# Editing a nanobody against a DUF2203 family protein

The target is a DUF2203 family protein from Acidobacteriota, possibly a single domain of it.

Target sequence: MPQRNPNQQKPRIFTLEEARQLVPWLMEASREAEARVFEIQQKAKDTRGAQTRSQRIIQYWAETVTKLGAEPKQPFTVDFDSGKDYFCWEYPEEDIYFRHDYHLGYAGRYRIEDSE

Starting nanobody, numbered sequentially along the chain: QVQLQESGGGVVGPGGSLRLACAFSGRISGLYVMAWFRQTPGEERDFVAAISWASGNTSYGDFVEGRFTITRDNAKNTVNLQMNFLKPEDTADYYCAAKPWYTFSDKYDYWGQGTQVTVSS

Here is the predicted structure of the unmutated complex.
Amino acid sequence: MPQRNPNQQKPRIFTLEEARQLVPWLMEASREAEARVFEIQQKAKDTRGAQTRSQRIIQYWAETVTKLGAEPKQPFTVDFDSGKDYFCWEYPEEDIYFRHDYHLGYAGRYRIEDSE
Amino acid sequence: QVQLQESGGGVVGPGGSLRLACAFSGRISGLYVMAWFRQTPGEERDFVAAISWASGNTSYGDFVEGRFTITRDNAKNTVNLQMNFLKPEDTADYYCAAKPWYTFSDKYDYWGQGTQVTVSS
């Protein structure tokens, strides 16, 4: 029986360096998604169609982040499981500067420099 | 909650200039689109300009015809509207508005109280 998706895999665990290596790609993917949604919202004549198209763009972005092993949150926030908390990135931050506890979420973000 | 406060409205002669500012406070996770709308008594609200908070991409209503410029200052949490070559038909209440960028363009979640612009002829 072919397996297409592992259904028992644990989330990927990242070192800070591994997560930082993904930032250039996340910047470009997020920039493209944001720009397309902004244009749709500004030019659309049909509210329902524009919302549907925007949601599909956001969903594709989220699926792409998930394929990298990271956790997409609200557009365009991405969490990277460190094994003890999350490294946290939000477009258009140029690097990963923040982390937060598993249960506190984005509101609990603090700067990583304390861990170096 | 996000709070928006406009300033910079006033009275100016035709051909004059005004600079409106919108300051926002509070915090919403995610990215915002910030916009200006205007309304004269008895008429529907008109879209003036919008800017993406993250990328700085802009859009303008057709009647602007290059006369207005929207800009943002992320450090000060402000959005500005530079209005040049003002005409009597630009007389209106001007409103700052904000929304999550994935929401349809005319459904803004947050609105200021407005600032009056009067172009006296």

All structures and outcomes here are computed, and none has been tested by experiment.

## Variant 1

The binder receives Ser52Asp in CDR2 and Tyr102Ser and Phe104Trp in CDR3. Ser52 hydrogen-bonds to target Glu34, Tyr102 bonds through its backbone to target Gln41, and Phe104 rests on target Ala44 and Thr47. How does this variant fare against the starting design?

Prediction: It fares worse, with no reliable pose. Asp52 would put a negative charge beside target Glu34, a plausible cost, though any of the edits could be responsible.

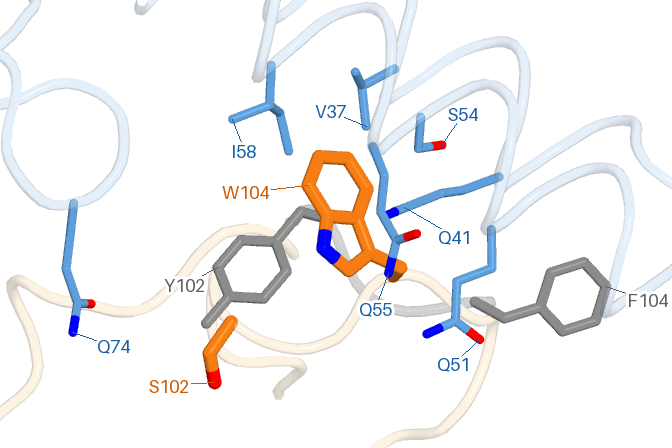
Phe104Trp and Tyr102Ser on the earlier pose near target Gln41, Gln51 and Ile58, with old side chains gray, new ones orange and target residues blue. These views use one predicted model apiece and draw its polar contacts as dashes; some don't hold up in repeat predictions, and the text doesn't count them.

## Variant 2

The binder edits are Asn57Tyr in CDR2, and Trp101Asp and Thr103Asn in CDR3. Asn57 touches target Phe38, Trp101 lies against target Val37, Ile58, Pro75 and Phe76, and Thr103 grazes target Gln41. What is the effect on predicted binding?

Prediction: Unfavourable. Binding is expected to suffer, and the binder cannot be placed with confidence. Swapping a large ring for a small acid on a hydrophobic patch is the likeliest cause.

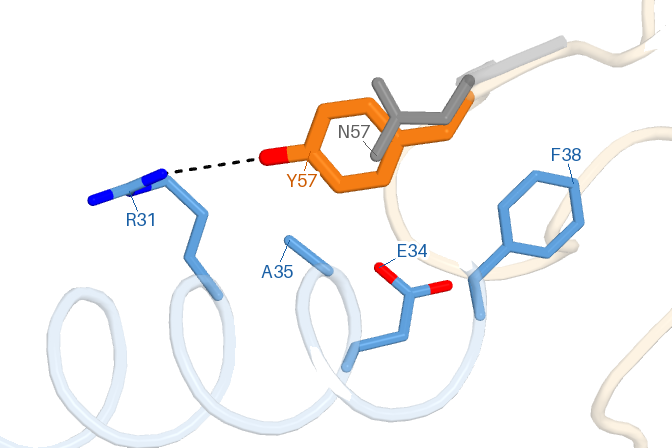
Asn57Tyr beside target Glu34, Ala35 and Phe38.

## Variant 3

On the binder, Ala54Tyr and Ser59Trp change CDR2, and Lys99His changes CDR3. Ala54 touches target Tyr91 and Pro92, Ser59 meets target Phe38 and Gln42, and Lys99 hydrogen-bonds to target Gln41. Does modelled binding get better or worse?

Prediction: Worse, most likely, and the pose is uncertain. Two large rings may crowd sites that held small residues, while histidine lacks lysine's reach.

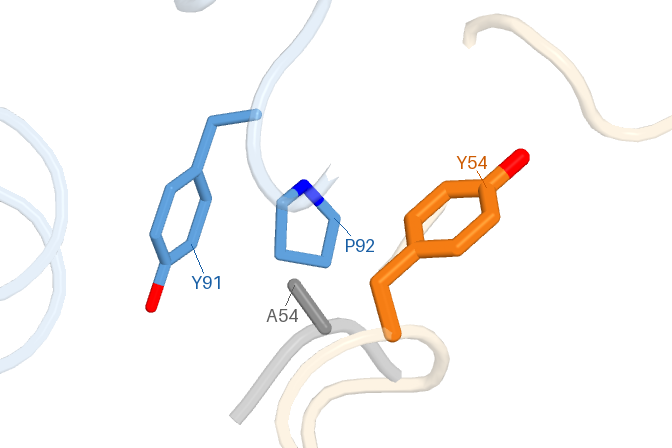
Ala54Tyr beside target Tyr91 and Pro92.

## Variant 4

Tyr102Trp, Thr103Gly and Ser105Ala all fall in the binder's CDR3. Tyr102 makes a backbone hydrogen bond to target Gln41, which Thr103 and Ser105 only brush. Could these edits boost predicted affinity?

Prediction: Yes, they likely do, and all three carry forward. Trp102 settles against target Ile58 and Pro75, Gly103 takes over the backbone bond to Gln41, and Ala105 packs against that glutamine. Elsewhere, binder Arg27 gains a salt bridge to target Glu90. The larger ring may cover more hydrophobic surface while its smaller neighbours let the loop approach.

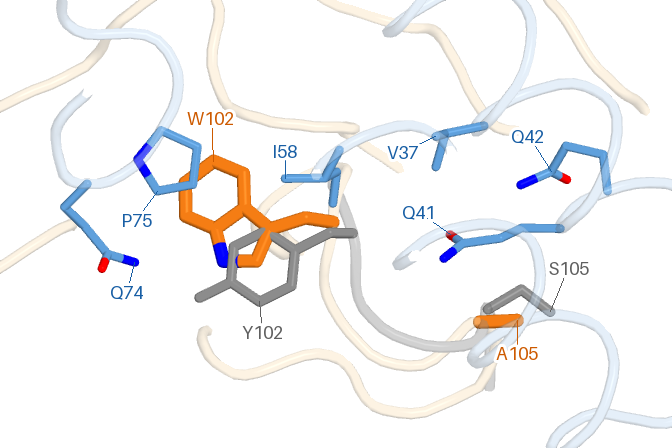
Tyr102Trp and Ser105Ala near target Gln41, Ile58 and Pro75.

## Variant 5

The binder receives Gly30Arg and Leu31Arg in CDR1, and Ser55Ala and Asn57Arg in CDR2. Gly30 skims target Tyr91 and Pro92, Leu31 rests on target Pro75, Ser55 grazes target Glu34, and Asn57 touches target Phe38. How does this variant compare with the best design so far?

Prediction: It fares better, and all four edits are kept. Arg30, Arg31 and Arg57 form salt bridges with target Glu94, Glu90 and Glu39, respectively. Arg31 also hydrogen-bonds to the target backbone at Pro75 and Tyr91, and Ala55 nestles against target Ala35. Binder Arg27 loses its bridge, but matching an acidic surface with long, positive side chains probably outweighs that.

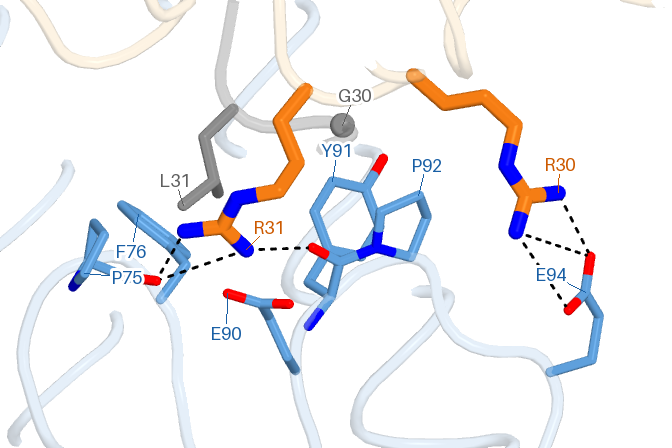
Leu31Arg and Gly30Arg near target Pro75, Glu90, Pro92 and Glu94.

## Variant 6

The binder edits are Ser52Arg, Arg57Glu and Lys99Arg. Ser52 and Arg57 both touch target Phe38, Arg57 also pairs with target Glu39, and Lys99 bonds to target Gln41. How would you characterise the effect on predicted binding?

Prediction: Strongly unfavourable, and no dependable pose emerges. Glu57 would face a like charge, and arginine may be too bulky for position 52.

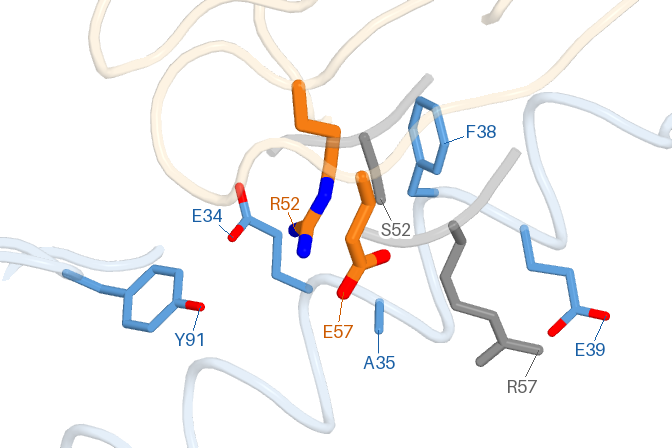
Ser52Arg and Arg57Glu near target Glu34, Phe38 and Glu39.

## Variant 7

This variant changes three binder rings: Trp53Phe in CDR2, and Trp101Asn and Phe104Tyr in CDR3. Trp53 contacts target Glu34 and Pro92, Trp101 spans target Ala33, Glu34, Val37, Phe76 and Tyr91, and Phe104 leans on target Gln51. Is binding expected to get worse or better?

Prediction: Much worse, most likely. Phe53 has no lasting contact and Asn101 only skims the target, while Tyr104 still reaches Gln51. As in variant 2, the evidence suggests that position 101 needs a large hydrophobic side chain.

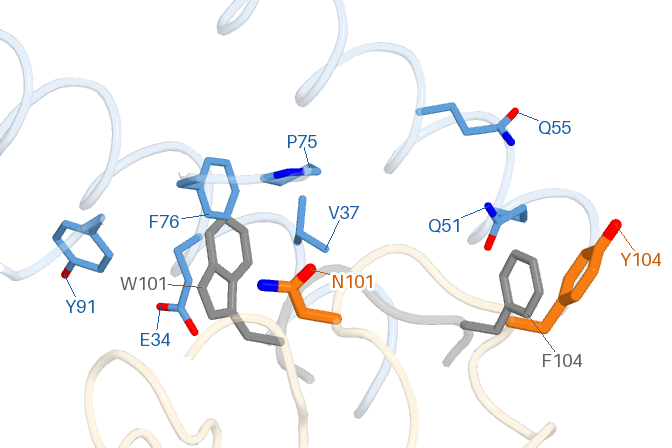
Trp101Asn and Phe104Tyr near target Val37, Gln51, Phe76 and Tyr91.

## Variant 8

The binder receives Ser59Leu and Phe104His. Ser59 touches target Phe38 and hydrogen-bonds to target Gln42, while Phe104 rests on target Gln51. Could this pair strengthen modelled binding?

Prediction: No, it likely reduces binding. His104 stays on Gln51, and Leu59 adds contact with target Glu39 but cannot form the hydrogen bond. Losing serine's hydroxyl in this polar spot may cost more than the extra packing returns.

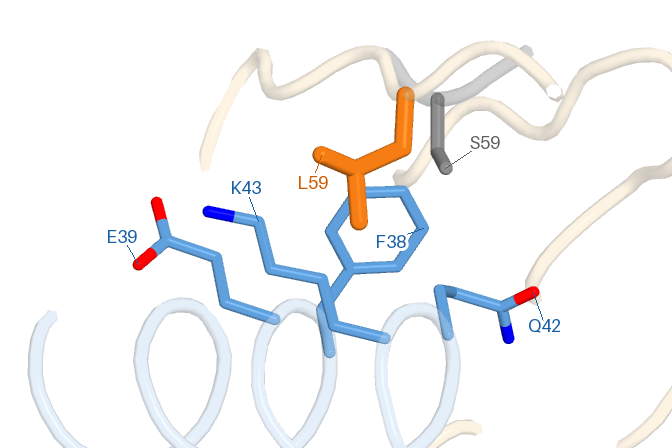
Ser59Leu among target Phe38, Glu39 and Gln42.

## Variant 9

The binder edits are Ala54Leu, Trp102Val and Phe104Thr. Ala54 bonds through its backbone to target Glu34, Trp102 covers target Pro75 and Phe76, and Phe104 touches target Gln51. How does the variant fare against the best design so far?

Prediction: It fares worse, and the binder shifts. Leu54 meets target Glu90 and Pro92, Val102 moves to target Ser54, and Thr104 to target Thr47. Removing two rings may leave CDR3 poorly anchored.

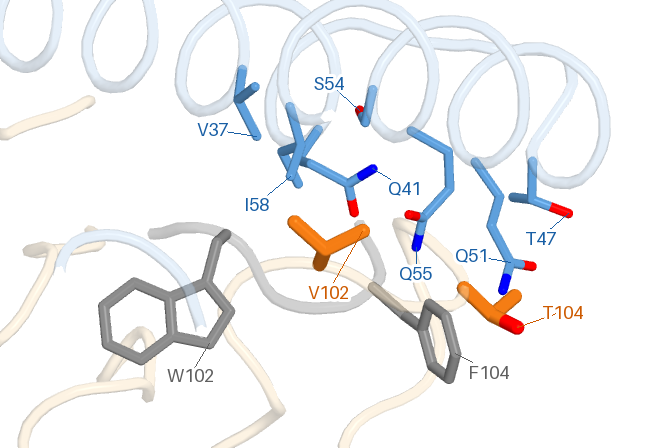
Trp102Val and Phe104Thr near target Thr47, Gln51 and Ser54.

## Variant 10

The binder receives Tyr32Lys in CDR1 and Asp106Asn in CDR3. Tyr32 has no persistent target contact, and Asp106 touches target Thr47. What does this do to predicted binding?

Prediction: The effect is favourable, and both edits join the best design so far. Lys32 only grazes target Glu34, and Asn106 makes no stable contact. Binder Ser52 regains its hydrogen bond to Glu34 and Ala54 packs against target Tyr91 and Pro92, while Trp53 loses contacts. The edited residues' contacts explain little, but both edits make the binder more positive, which may suit this acidic site.

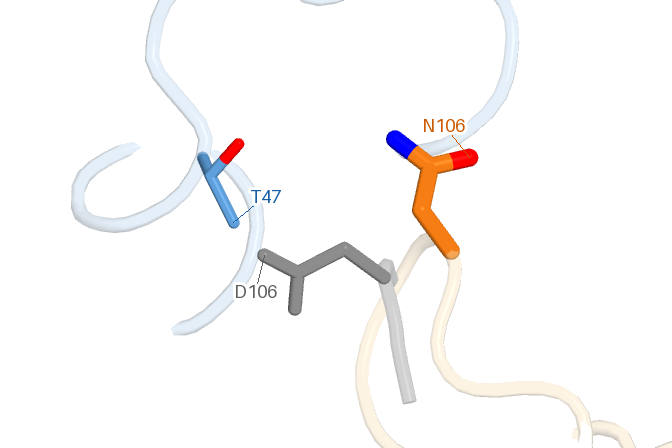
Asp106Asn beside target Thr47.

## Variant 11

The binder edits are Ala54Lys, plus Phe104Gln and Lys107Glu in CDR3. Ala54 contacts target Glu34, Tyr91 and Pro92, Phe104 rests on target Gln51, and Lys107 has no regular partner. Does predicted binding get better or worse?

Prediction: Far worse, most likely. Lys54 pairs with target Glu90, but the pose shifts, Gln104 scarcely reaches Gln51, and Glu107 stays unengaged. Binder Arg30 loses its bridge to target Glu94, so the new salt bridge may come at the expense of CDR1's hold.

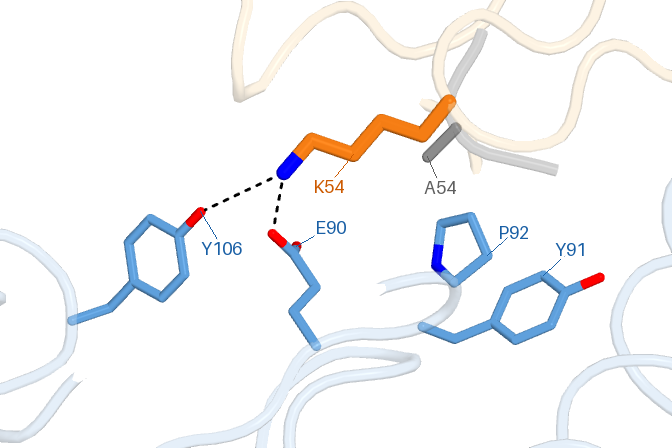
Ala54Lys near target Glu90, Tyr91 and Pro92, with the old binder laid onto the new pose.

## Variant 12

The binder receives Arg30Asp and Ser52Leu. Arg30 rests on target Pro92 and pairs with target Glu94, while Ser52 hydrogen-bonds to target Glu34 and touches target Phe38. Could these edits raise predicted affinity?

Prediction: No, they likely lower it sharply. Asp30 loses contact, plausibly repelled by Glu94. Leu52 keeps the packing but not the hydrogen bond, and binder Ala54 also loses its bond to Glu34.

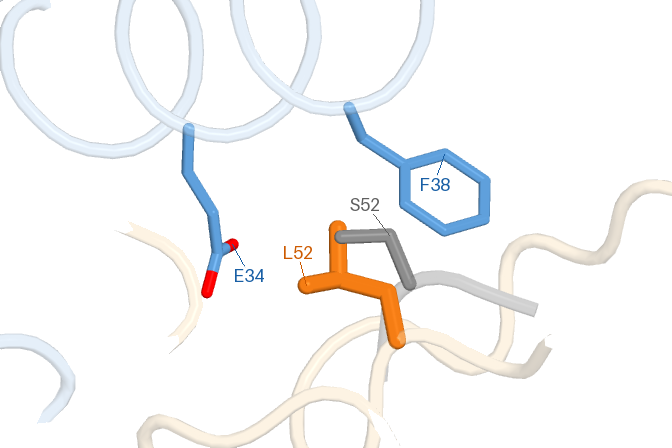
Ser52Leu beside target Glu34 and Phe38.

## Variant 13

The binder edits are Ala55Ser and Lys107Glu. Ala55 packs against target Glu34 and Ala35 and makes a backbone bond to Glu34, while Lys107 holds no steady contact. How does this variant compare with the best design so far?

Prediction: It fares far worse. Ser55 hydrogen-bonds to Glu34 but gives up the packing, and binder Arg30 and Arg31 lose their links to target Glu94 and Pro75. Glu107 has no lasting contact, so any harm it does may come from longer-range repulsion.

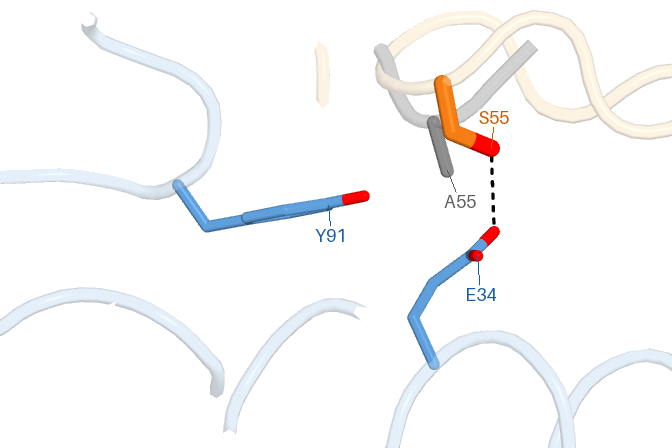
Ala55Ser near target Glu34 and Tyr91, with the old binder laid onto the new pose.

## Variant 14

The binder receives Arg30Gly and Ala54Lys. Arg30 engages target Pro92 and Glu94, and Ala54 contacts target Glu34, Tyr91 and Pro92. What is the effect on modelled binding?

Prediction: Unfavourable. Gly30 drops out of the interface, while Lys54 pairs with target Glu90 and hydrogen-bonds to target Tyr106. Binder Arg31 stops packing against Glu90, which suggests that the lysine competes for an acid already in use.

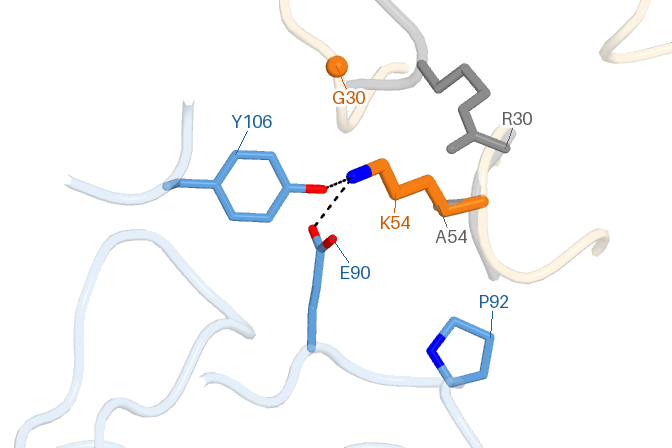
Ala54Lys and Arg30Gly near target Glu90, Pro92 and Tyr106, with the old binder laid onto the new pose.

## Variant 15

The binder edits are Arg30Thr, Ser52Leu, Ala55Tyr and Ser59Thr. Arg30 pairs with target Glu94, Ser52 and Ala55 bond to target Glu34, and Ser59 bonds to target Gln42. Is binding expected to improve or decline?

Prediction: It most likely declines steeply, and no trustworthy pose is found. Threonine cannot replace the salt bridge, and the larger CDR2 side chains may not fit against the target helix.

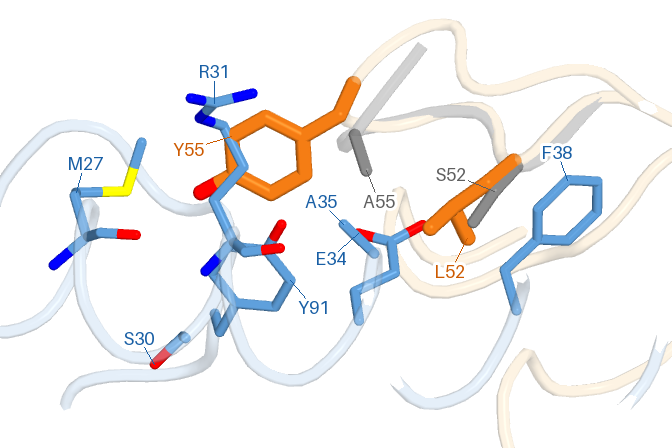
Ala55Tyr and Ser52Leu on the earlier pose near target Glu34, Ala35 and Phe38.

## Variant 16

The binder receives Ala55Ser and Phe104Gln. Ala55 sits against target Glu34 and Ala35, and Phe104 against target Gln51. Could these polar replacements boost predicted binding?

Prediction: No, they likely reduce it. Gln104 keeps the Gln51 contact, but Ser55 again bonds to Glu34 without the packing, and binder Arg30 again loses target Glu94. The drop is smaller than in variant 13, hinting that Lys107Glu carries a cost of its own.

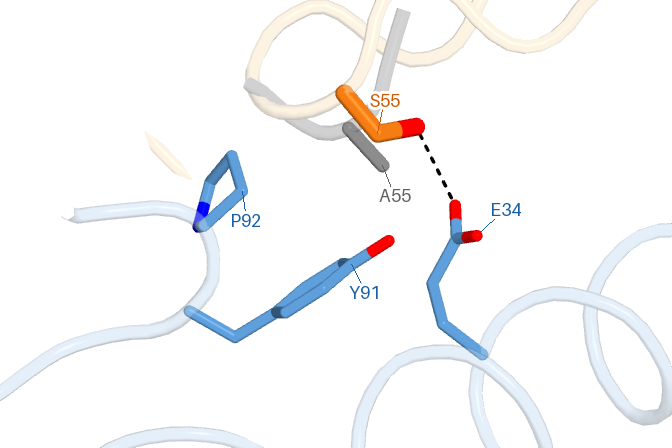
Ala55Ser near target Glu34, Tyr91 and Pro92, with the old binder laid onto the new pose.

## Variant 17

The binder edits are Lys32Tyr, which restores the starting residue, and Lys99Gln. Lys32 brushes target Glu34, and Lys99 hydrogen-bonds to target Gln41. How does the variant fare against the best design so far?

Prediction: It fares much worse. Neither new residue holds a contact, binder Arg30 loses its salt bridge, and binder Arg31 loses its bonds to the target backbone. Removing two positive charges along with the Gln41 bond is a plausible explanation.

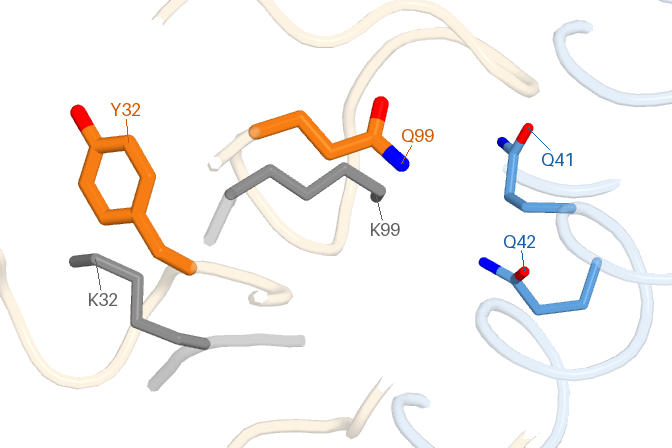
Lys99Gln and Lys32Tyr, with target Gln41 and Gln42.

## Variant 18

The binder receives Arg57Gln, Lys99Val and Trp102Phe. Arg57 lies on target Ala35 and Phe38, Lys99 bonds to target Gln41, and Trp102 covers target Pro75 and Phe76. How is predicted binding affected?

Prediction: Very unfavourably, and the binder's placement is uncertain. Two positive charges go, valine cannot supply lysine's hydrogen bond, and the ring shrinks, so several losses may add up.

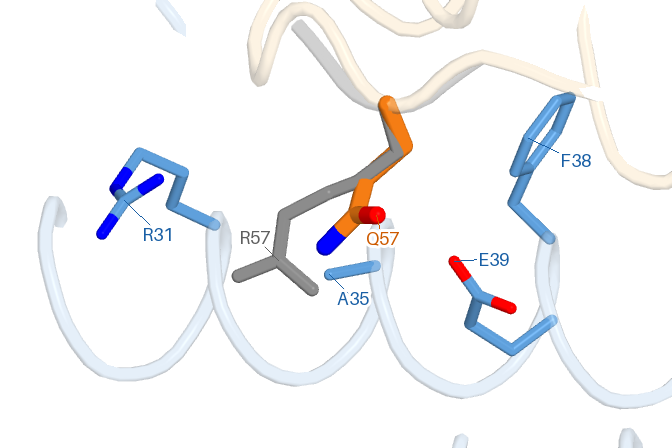
Arg57Gln on the earlier pose near target Ala35, Phe38 and Glu39.

## What does this target want from a binder?

The best design overall is variant 10, which also carries the edits of variants 4 and 5. It is predicted to bind far better than the start, with a confidently modelled interface.

Final sequence: QVQLQESGGGVVGPGGSLRLACAFSGRISRRKVMAWFRQTPGEERDFVAAISWAAGRTSYGDFVEGRFTITRDNAKNTVNLQMNFLKPEDTADYYCAAKPWWGFANKYDYWGQGTQVTVSS

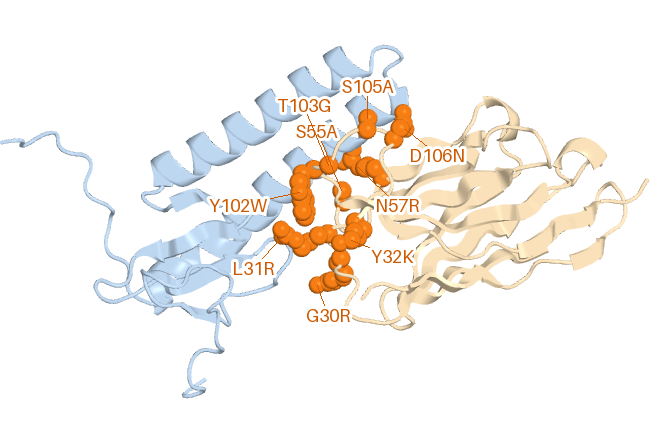
The final complex, with the target pale blue, the binder pale orange and side chains that differ from the start as orange spheres.

Because edits come in groups, individual roles are inferences. In CDR1, the predictions favor long, positive side chains: Arg30 for target Glu94, and Arg31 for target Glu90 and the nearby backbone.

In CDR2, they favor small residues against the target helix. Ser52, Ala54 and Ala55 gather around target Glu34, Ser59 bonds to target Gln42, and the longer Arg57 lies across target Ala35 and Phe38.

In CDR3, they favor large rings at Trp101 and Trp102 for the hydrophobic patch around target Val37, Pro75, Phe76 and Tyr91. Lys99, Gly103 and Ala105 engage target Gln41, and Phe104 rests on target Gln51.

The predictions argue against adding acids to the binder, removing its positive charges, shrinking those two tryptophans or enlarging the small CDR2 residues. Even an added positive charge, as at binder position 54, appears unhelpful where it disturbs existing contacts.